User: The target is SEC22-like protein B, a vesicle trafficking protein.

Target sequence: MLLLTMIARVADGLPLAASIQEDEQAFRDLQKYQSQAKQLFRKLNEQSPTRCTLEADTMSFHYIIEQGVCYLVLSEANFPKKLAFAFLEDLHSEFDEHRLFYFGYFSPPSVLHF

Starting nanobody, numbered sequentially along the chain: DVQLVESGGGLVQAGGSLGLSCAASGTILSILSAGWYRQAPGKQREMVATSYLSGITNYADSAKGRFTISRDNAKNTVYLQMNSLKPEDTAVYYCNYLLFTRTEGLGNYWGQGTQVTVSS

All structures and binding changes here are computed predictions, not laboratory measurements.

The first trial swaps the nanobody's S to L at position 30 in CDR1, where serine hydrogen-bonds to the target's helical E94. Is the predicted binding better, worse or equivalent?

Reply: Far worse, so the starting design remains the current lead. No reliable binding arrangement emerges. Leucine probably costs the hydrogen bond and puts greasy bulk against a charged group.

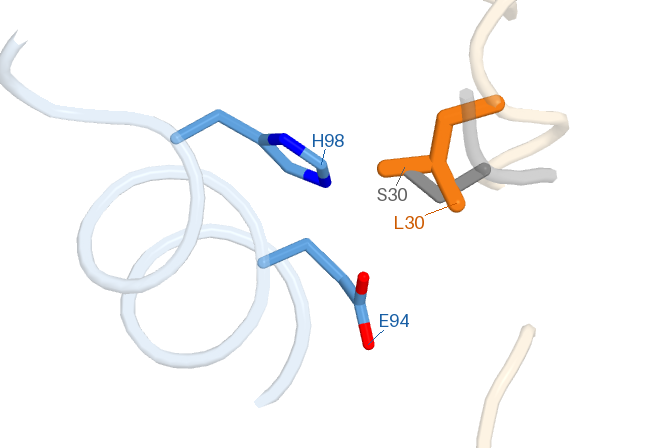
S to L at position 30 near target E94 and H98, with the old side chain gray, the new one orange and target residues blue. Dashes in these pictures mark polar contacts in a single prediction; only those that persist from model to model count as bonds in the text.

User: Next is R to E at position 102 in CDR3, which rests against target F101. Is this variant predicted to bind more strongly?

Reply: No, it appears comparable and is not kept. Glutamate also lies against F101, suggesting that charge matters little here.

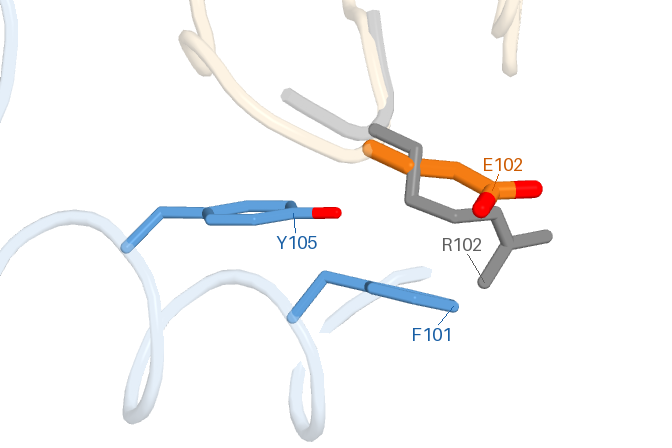
R to E at position 102, with target F101 and Y105.

User: CDR3's glycine 107 only grazes target S19. With G to R at position 107, does the modelled nanobody hold on as well?

Reply: Yes, about as well, and the lead stands. Arginine hardly reaches S19 either. The binder's S54 and N108 gain hydrogen bonds to target D90 and S19, without evident benefit.

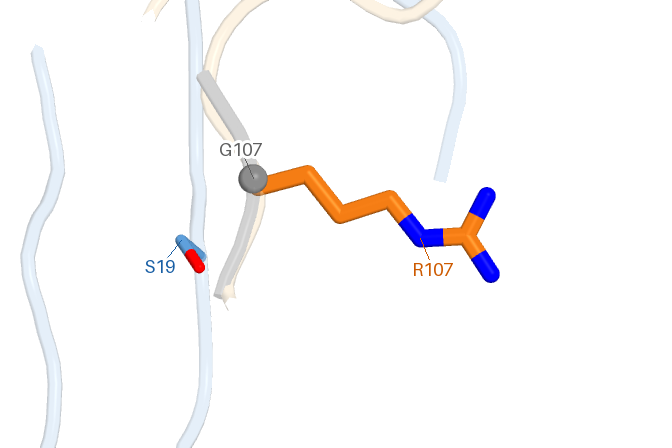
G to R at position 107, with target S19.

User: Does L to G at position 98, a CDR3 contact with target F87, tighten the predicted grip?

Reply: Seemingly not; it loosens, so leucine stays. Glycine makes no lasting contact, probably leaving a gap beside the aromatic ring.

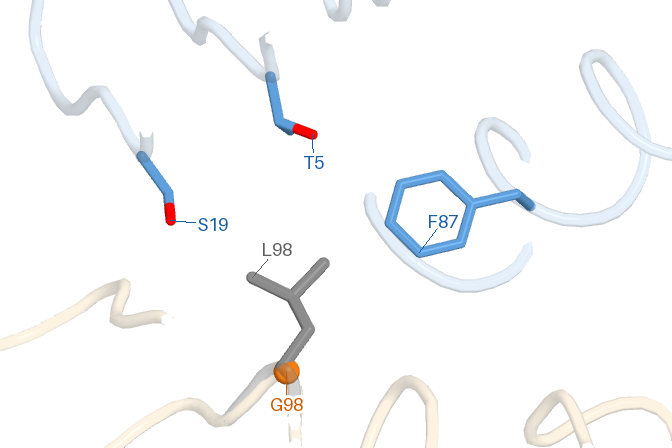
L to G at position 98, with target T5, S19 and F87.

User: Consider L to T at position 32 in CDR1, with E to D at 104 and G to Q at 105 in CDR3. The leucine meets target L91 and E94, the glutamate has no steady partner, and the glycine brushes Y102. How does the prediction compare?

Reply: Far worse, and all are dropped. The complex has no dependable predicted arrangement. Lost hydrophobic contact at 32 could contribute, but the swaps cannot be separated.

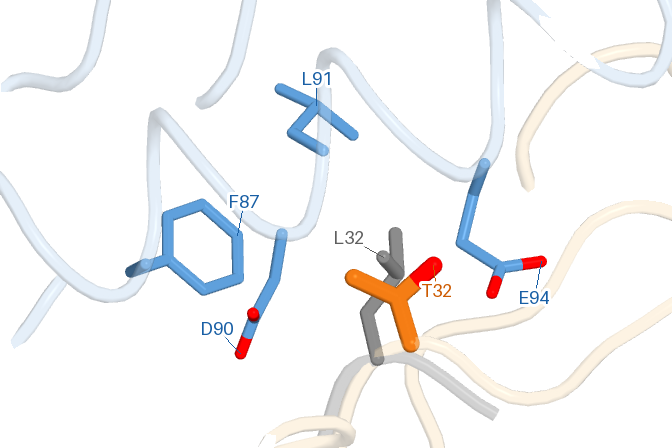
L to T at position 32, with target F87, D90, L91 and E94.

User: Now F to W at position 100 and T to W at 101, in CDR3. The phenylalanine sits among target I7, L91, E94, F95 and Y102, while the threonine's backbone hydrogen-bonds to Y102. Is stronger binding predicted?

Reply: No, it appears weaker, so neither is kept. Binder W100 trades E94 for H98, W101 retains the backbone bond, and Y37 and N96 gain hydrogen bonds to target Q21. The contacts don't explain the decline, though the large rings may fit awkwardly.

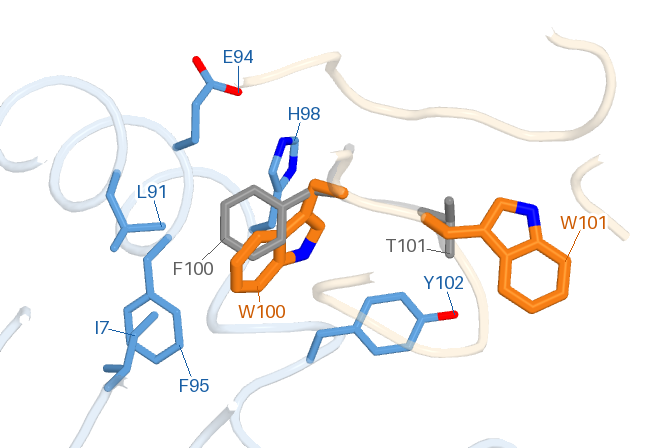
F to W at position 100 and T to W at 101, with target I7, L91, F95, H98 and Y102.

User: CDR2's tyrosine 52 lies against target L83 and F87. After Y to F at position 52, is the computed hold as good?

Reply: Yes, just as good, leaving the lead unchanged. Phenylalanine touches target L2 and F87, so the hydroxyl seems dispensable on this hydrophobic patch.

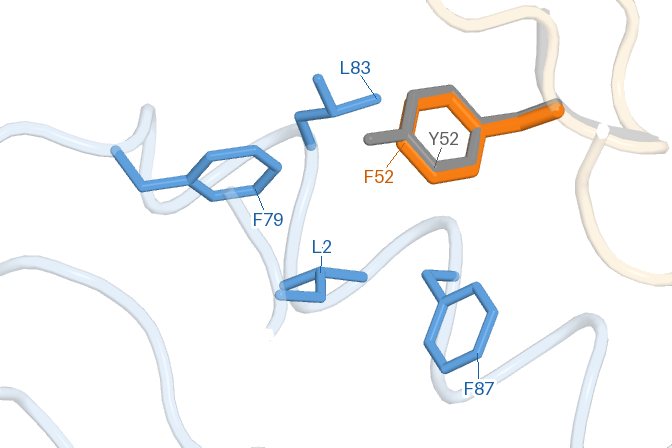
Y to F at position 52, with target L2, F79, L83 and F87.

User: Take I to L at position 56 in CDR2, with L to N at 106 and N to H at 108 in CDR3. The isoleucine contacts target L83, the leucine covers strand residues T5, A17, A18 and S19, and the asparagine hydrogen-bonds to S19 and Q21. Is the modelled grip tighter?

Reply: Seemingly not; it slackens, and the set is discarded. Binder L56 keeps target L83, H108 touches Q21 and bonds backbone to backbone with I20, and W110 reaches M1. Binder N106 only skims the strand, so lost hydrophobic cover is a plausible cause, though not an isolated one.

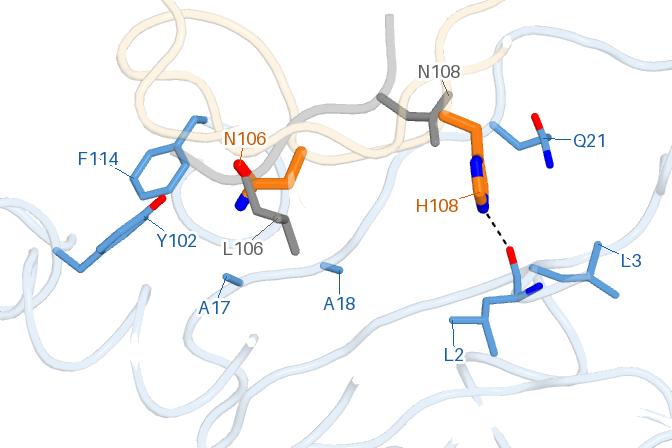
L to N at position 106 and N to H at 108, with target A17, A18 and Q21.

User: Evaluate L to I at position 29 in CDR1 with Y to G at 52. The leucine leans on target H98 and F101, the tyrosine on L83 and F87. What is predicted?

Reply: A far worse binder, with no trustworthy placement, so the lead stays. Removing the ring at 52 may strip a hydrophobic contact, but isoleucine's branching could also matter.

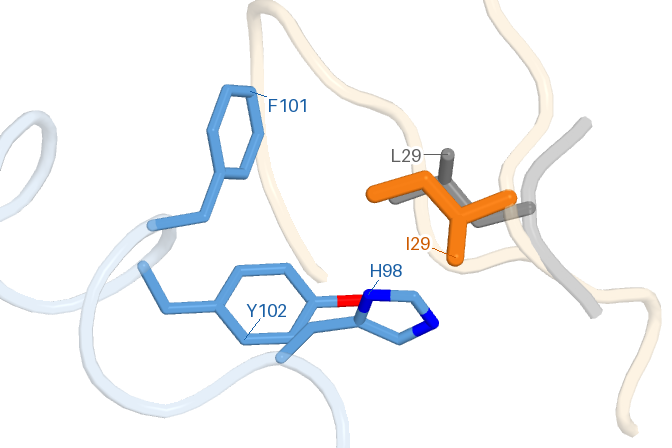
L to I at position 29, with target H98, F101 and Y102.

User: Is G to Y at position 105, where glycine just brushes target Y102, predicted to strengthen binding?

Reply: No, it appears comparable and is not adopted. Tyrosine reaches target A17, F95 and Y102, while binder N108 shifts a hydrogen bond from S19 to I20. Added contact alone is apparently not enough.

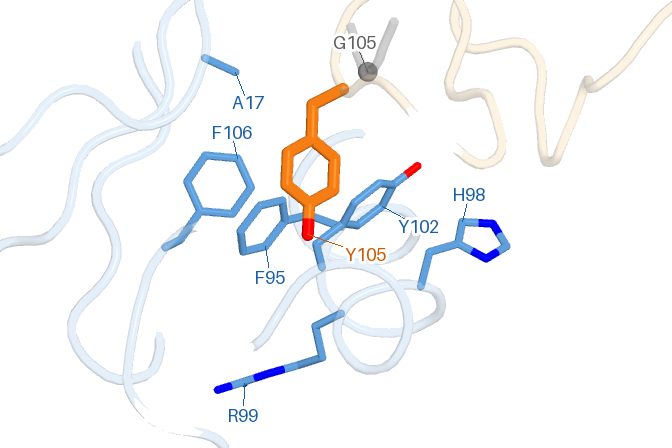
G to Y at position 105, with target A17, F95 and Y102.

User: And with G to P at position 105, replacing that same glycine, does the modelled nanobody hold on as well?

Reply: Yes, and even better, making this the current lead. Proline nestles against target A17, F95, Y102 and Y105. Binder L106 leaves S19 for I7 and L91, and N108 again shifts toward I20. Since tyrosine brought no gain, proline's compact ring and backbone restraint probably suit this aromatic cluster.

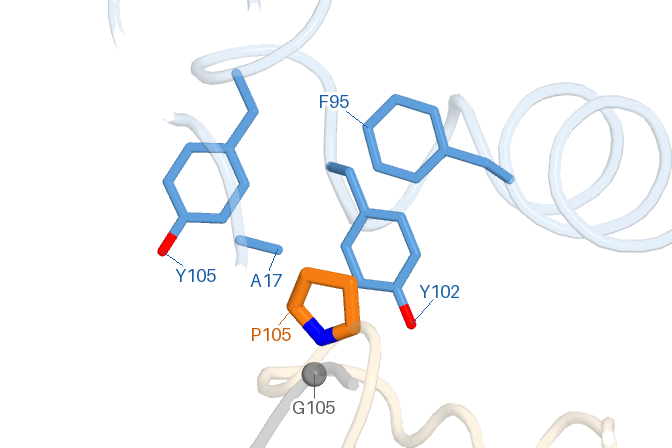
G to P at position 105, with target A17, F95, Y102 and Y105.

User: In that lead, leucine 32 meets target D90, L91 and E94. Does L to R at position 32 give a tighter computed hold?

Reply: Seemingly not; it loosens greatly, so leucine stays. Arginine touches F87 and hydrogen-bonds to D90's backbone but loses L91, and binder L53 loses E94. Despite the nearby acids, this spot appears to need a hydrophobic side chain.

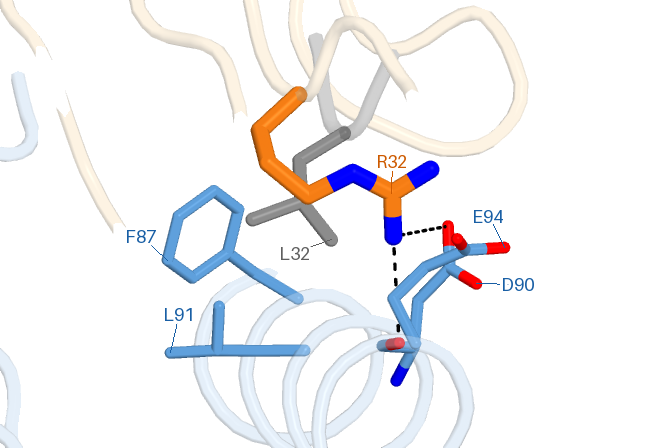
L to R at position 32, with target F87, D90, L91 and E94.

User: Next come F to L at position 100 and P to D at 105. The phenylalanine contacts target L91, E94, F95, H98 and Y102; the proline, A17, F95, Y102 and Y105. Better, worse or equivalent in prediction?

Reply: Far worse, and both are dropped. Binder L100 retains E94, F95 and H98, but D105 slips away from the aromatic rings, and L106 loses I7 and L91. A charge may suit that cluster poorly, though this pair alone cannot establish it.

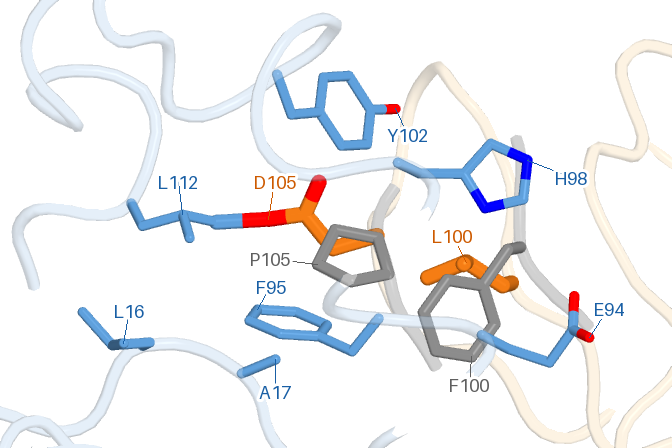
F to L at position 100 and P to D at 105, with target A17, F95, H98 and Y102.

User: Now F to L at position 100 comes with R to P at 102, whose arginine rests on target F101. Is stronger binding predicted?

Reply: Yes, it appears stronger, and both enter the current lead. Binder L100 touches just E94 and Y102, P102 keeps F101, and framework Y37 hydrogen-bonds to target Q21's backbone. The loop may settle better, though neither swap is isolated. The result also points to D105 as the previous trial's likelier problem.

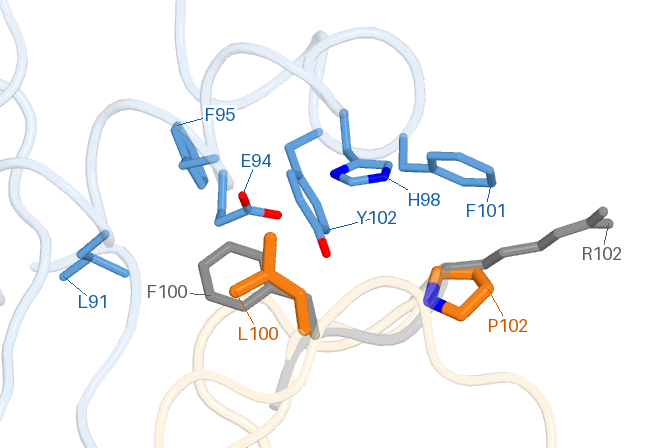
F to L at position 100 and R to P at 102, with target E94, F101 and Y102.

User: Try L to K at position 53 in CDR2, which lies against target D90 and E94, plus P to R at 102, beside F101. Is the predicted hold as good?

Reply: Yes, just as good, so the lead stands. Both positions keep their contacts, lysine adds a salt bridge to E94, and binder Y52 reaches F79. The swaps might each be neutral or might offset each other.

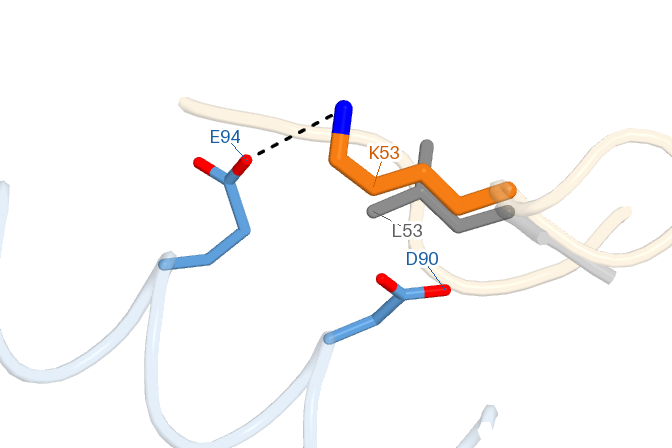
L to K at position 53, with target D90 and E94.

User: Threonine 101 bonds through its backbone to target Y102. Does T to S at position 101 tighten the modelled grip?

Reply: Seemingly not; it stays similar, and threonine remains. Serine keeps that bond, as expected for a backbone interaction. Binder Y37 loses its bond to Q21 at no apparent cost.

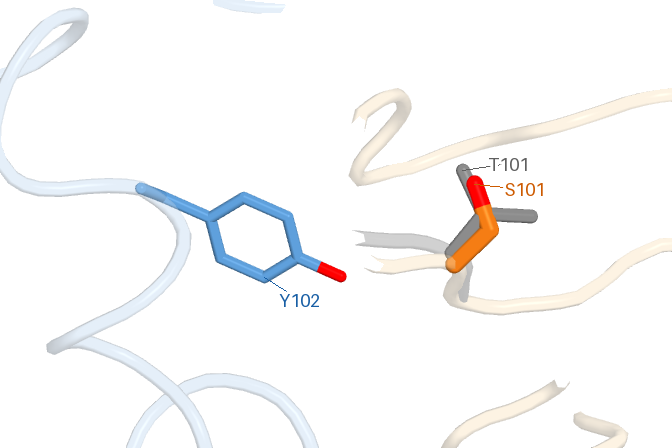
T to S at position 101, with target Y102.

User: Evaluate L to Q at position 29, beside target H98 and F101, with L to H at 53, beside D90 and E94. What is the prediction?

Reply: A far worse binder, so neither is kept. Both retain those neighbours, and glutamine adds a hydrogen bond to target Y102, while binder Y37 loses its Q21 bond. The contacts explain little; a polar group may suit F101's ring less than leucine does.

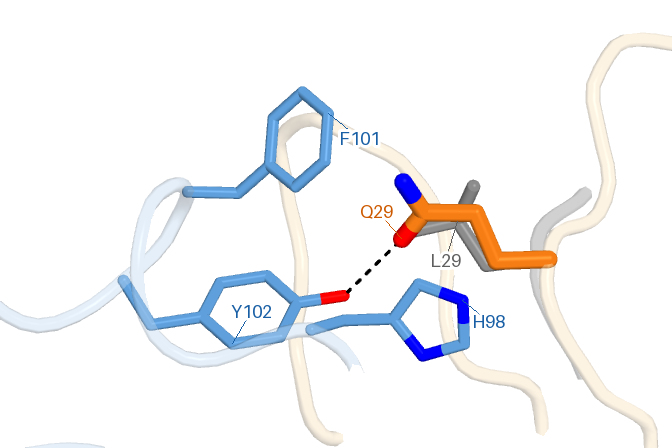
L to Q at position 29, with target H98, F101 and Y102.

User: Within CDR2, take L to K at position 53, I to D at 56 and N to I at 58. The leucine meets target D90 and E94, the isoleucine meets L83, and the asparagine grazes M1 and F79. Is stronger binding predicted?

Reply: Yes, it appears stronger, and this becomes the current lead. Binder K53 forms a salt bridge with E94, D56 stays against L83, and I58 covers F79, P80 and L83. Binder Y52 gains F79 and L83, while L32 trades E94 for F87. Fuller hydrophobic cover plausibly helps, but no swap can take individual credit.

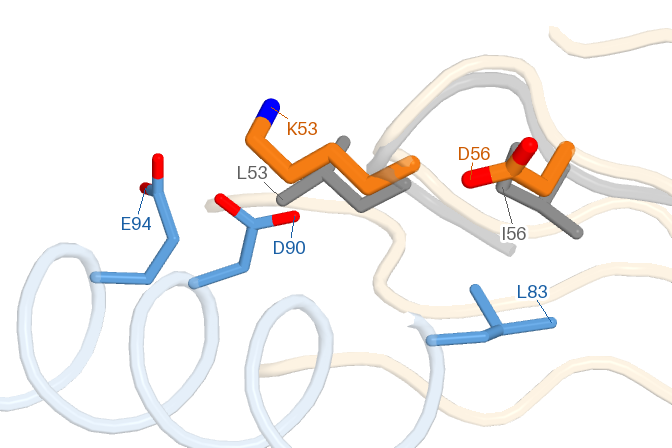
L to K at position 53 and I to D at 56, with target L83, D90 and E94.

User: Asparagine 96 in CDR3 hydrogen-bonds to target Q21. With N to S at position 96, is the computed hold as good?

Reply: Yes, just as good, and the lead is unchanged. Serine has no steady target contact, so that bond seems to contribute little.

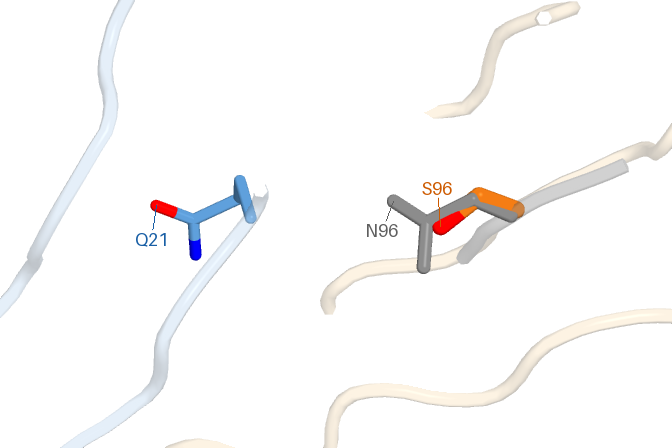
N to S at position 96, with target Q21.

User: Which design is best overall, and what does this target want?

Reply: The best carries K53, D56, I58, L100, P102 and P105, and is predicted to bind far better than the start, with a confidently modelled interface.

Final sequence: DVQLVESGGGLVQAGGSLGLSCAASGTILSILSAGWYRQAPGKQREMVATSYKSGDTIYADSAKGRFTISRDNAKNTVYLQMNSLKPEDTAVYYCNYLLLTPTEPLGNYWGQGTQVTVSS

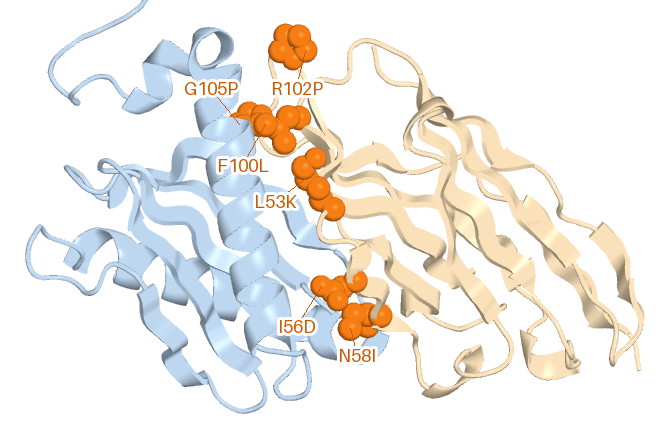
The whole final complex, with the target pale blue, the binder pale orange and side chains that differ from the start as orange spheres.

The predictions favor hydrophobic cover along the target's helices: binder L32 and L98 around F87 and L91, and a small, hydrogen-bonding S30 at E94. Proline at 105 suits the aromatic cluster of F95, Y102 and Y105. With less certain individual roles, they also favor L29 near F101, an aromatic at 52, I58 near F79 and L83, K53 beside E94, L100 paired with P102, and L106 against the strands.

They disfavor leucine at 30, arginine at 32 and glycine at 98. Combinations that put polar groups at 29, 105 or 106, glycine at 52, or tryptophans at 100 and 101 also fare poorly. Positions 96 and 107 look tolerant, and extra hydrogen bonds appear to be no substitute for a snug hydrophobic fit.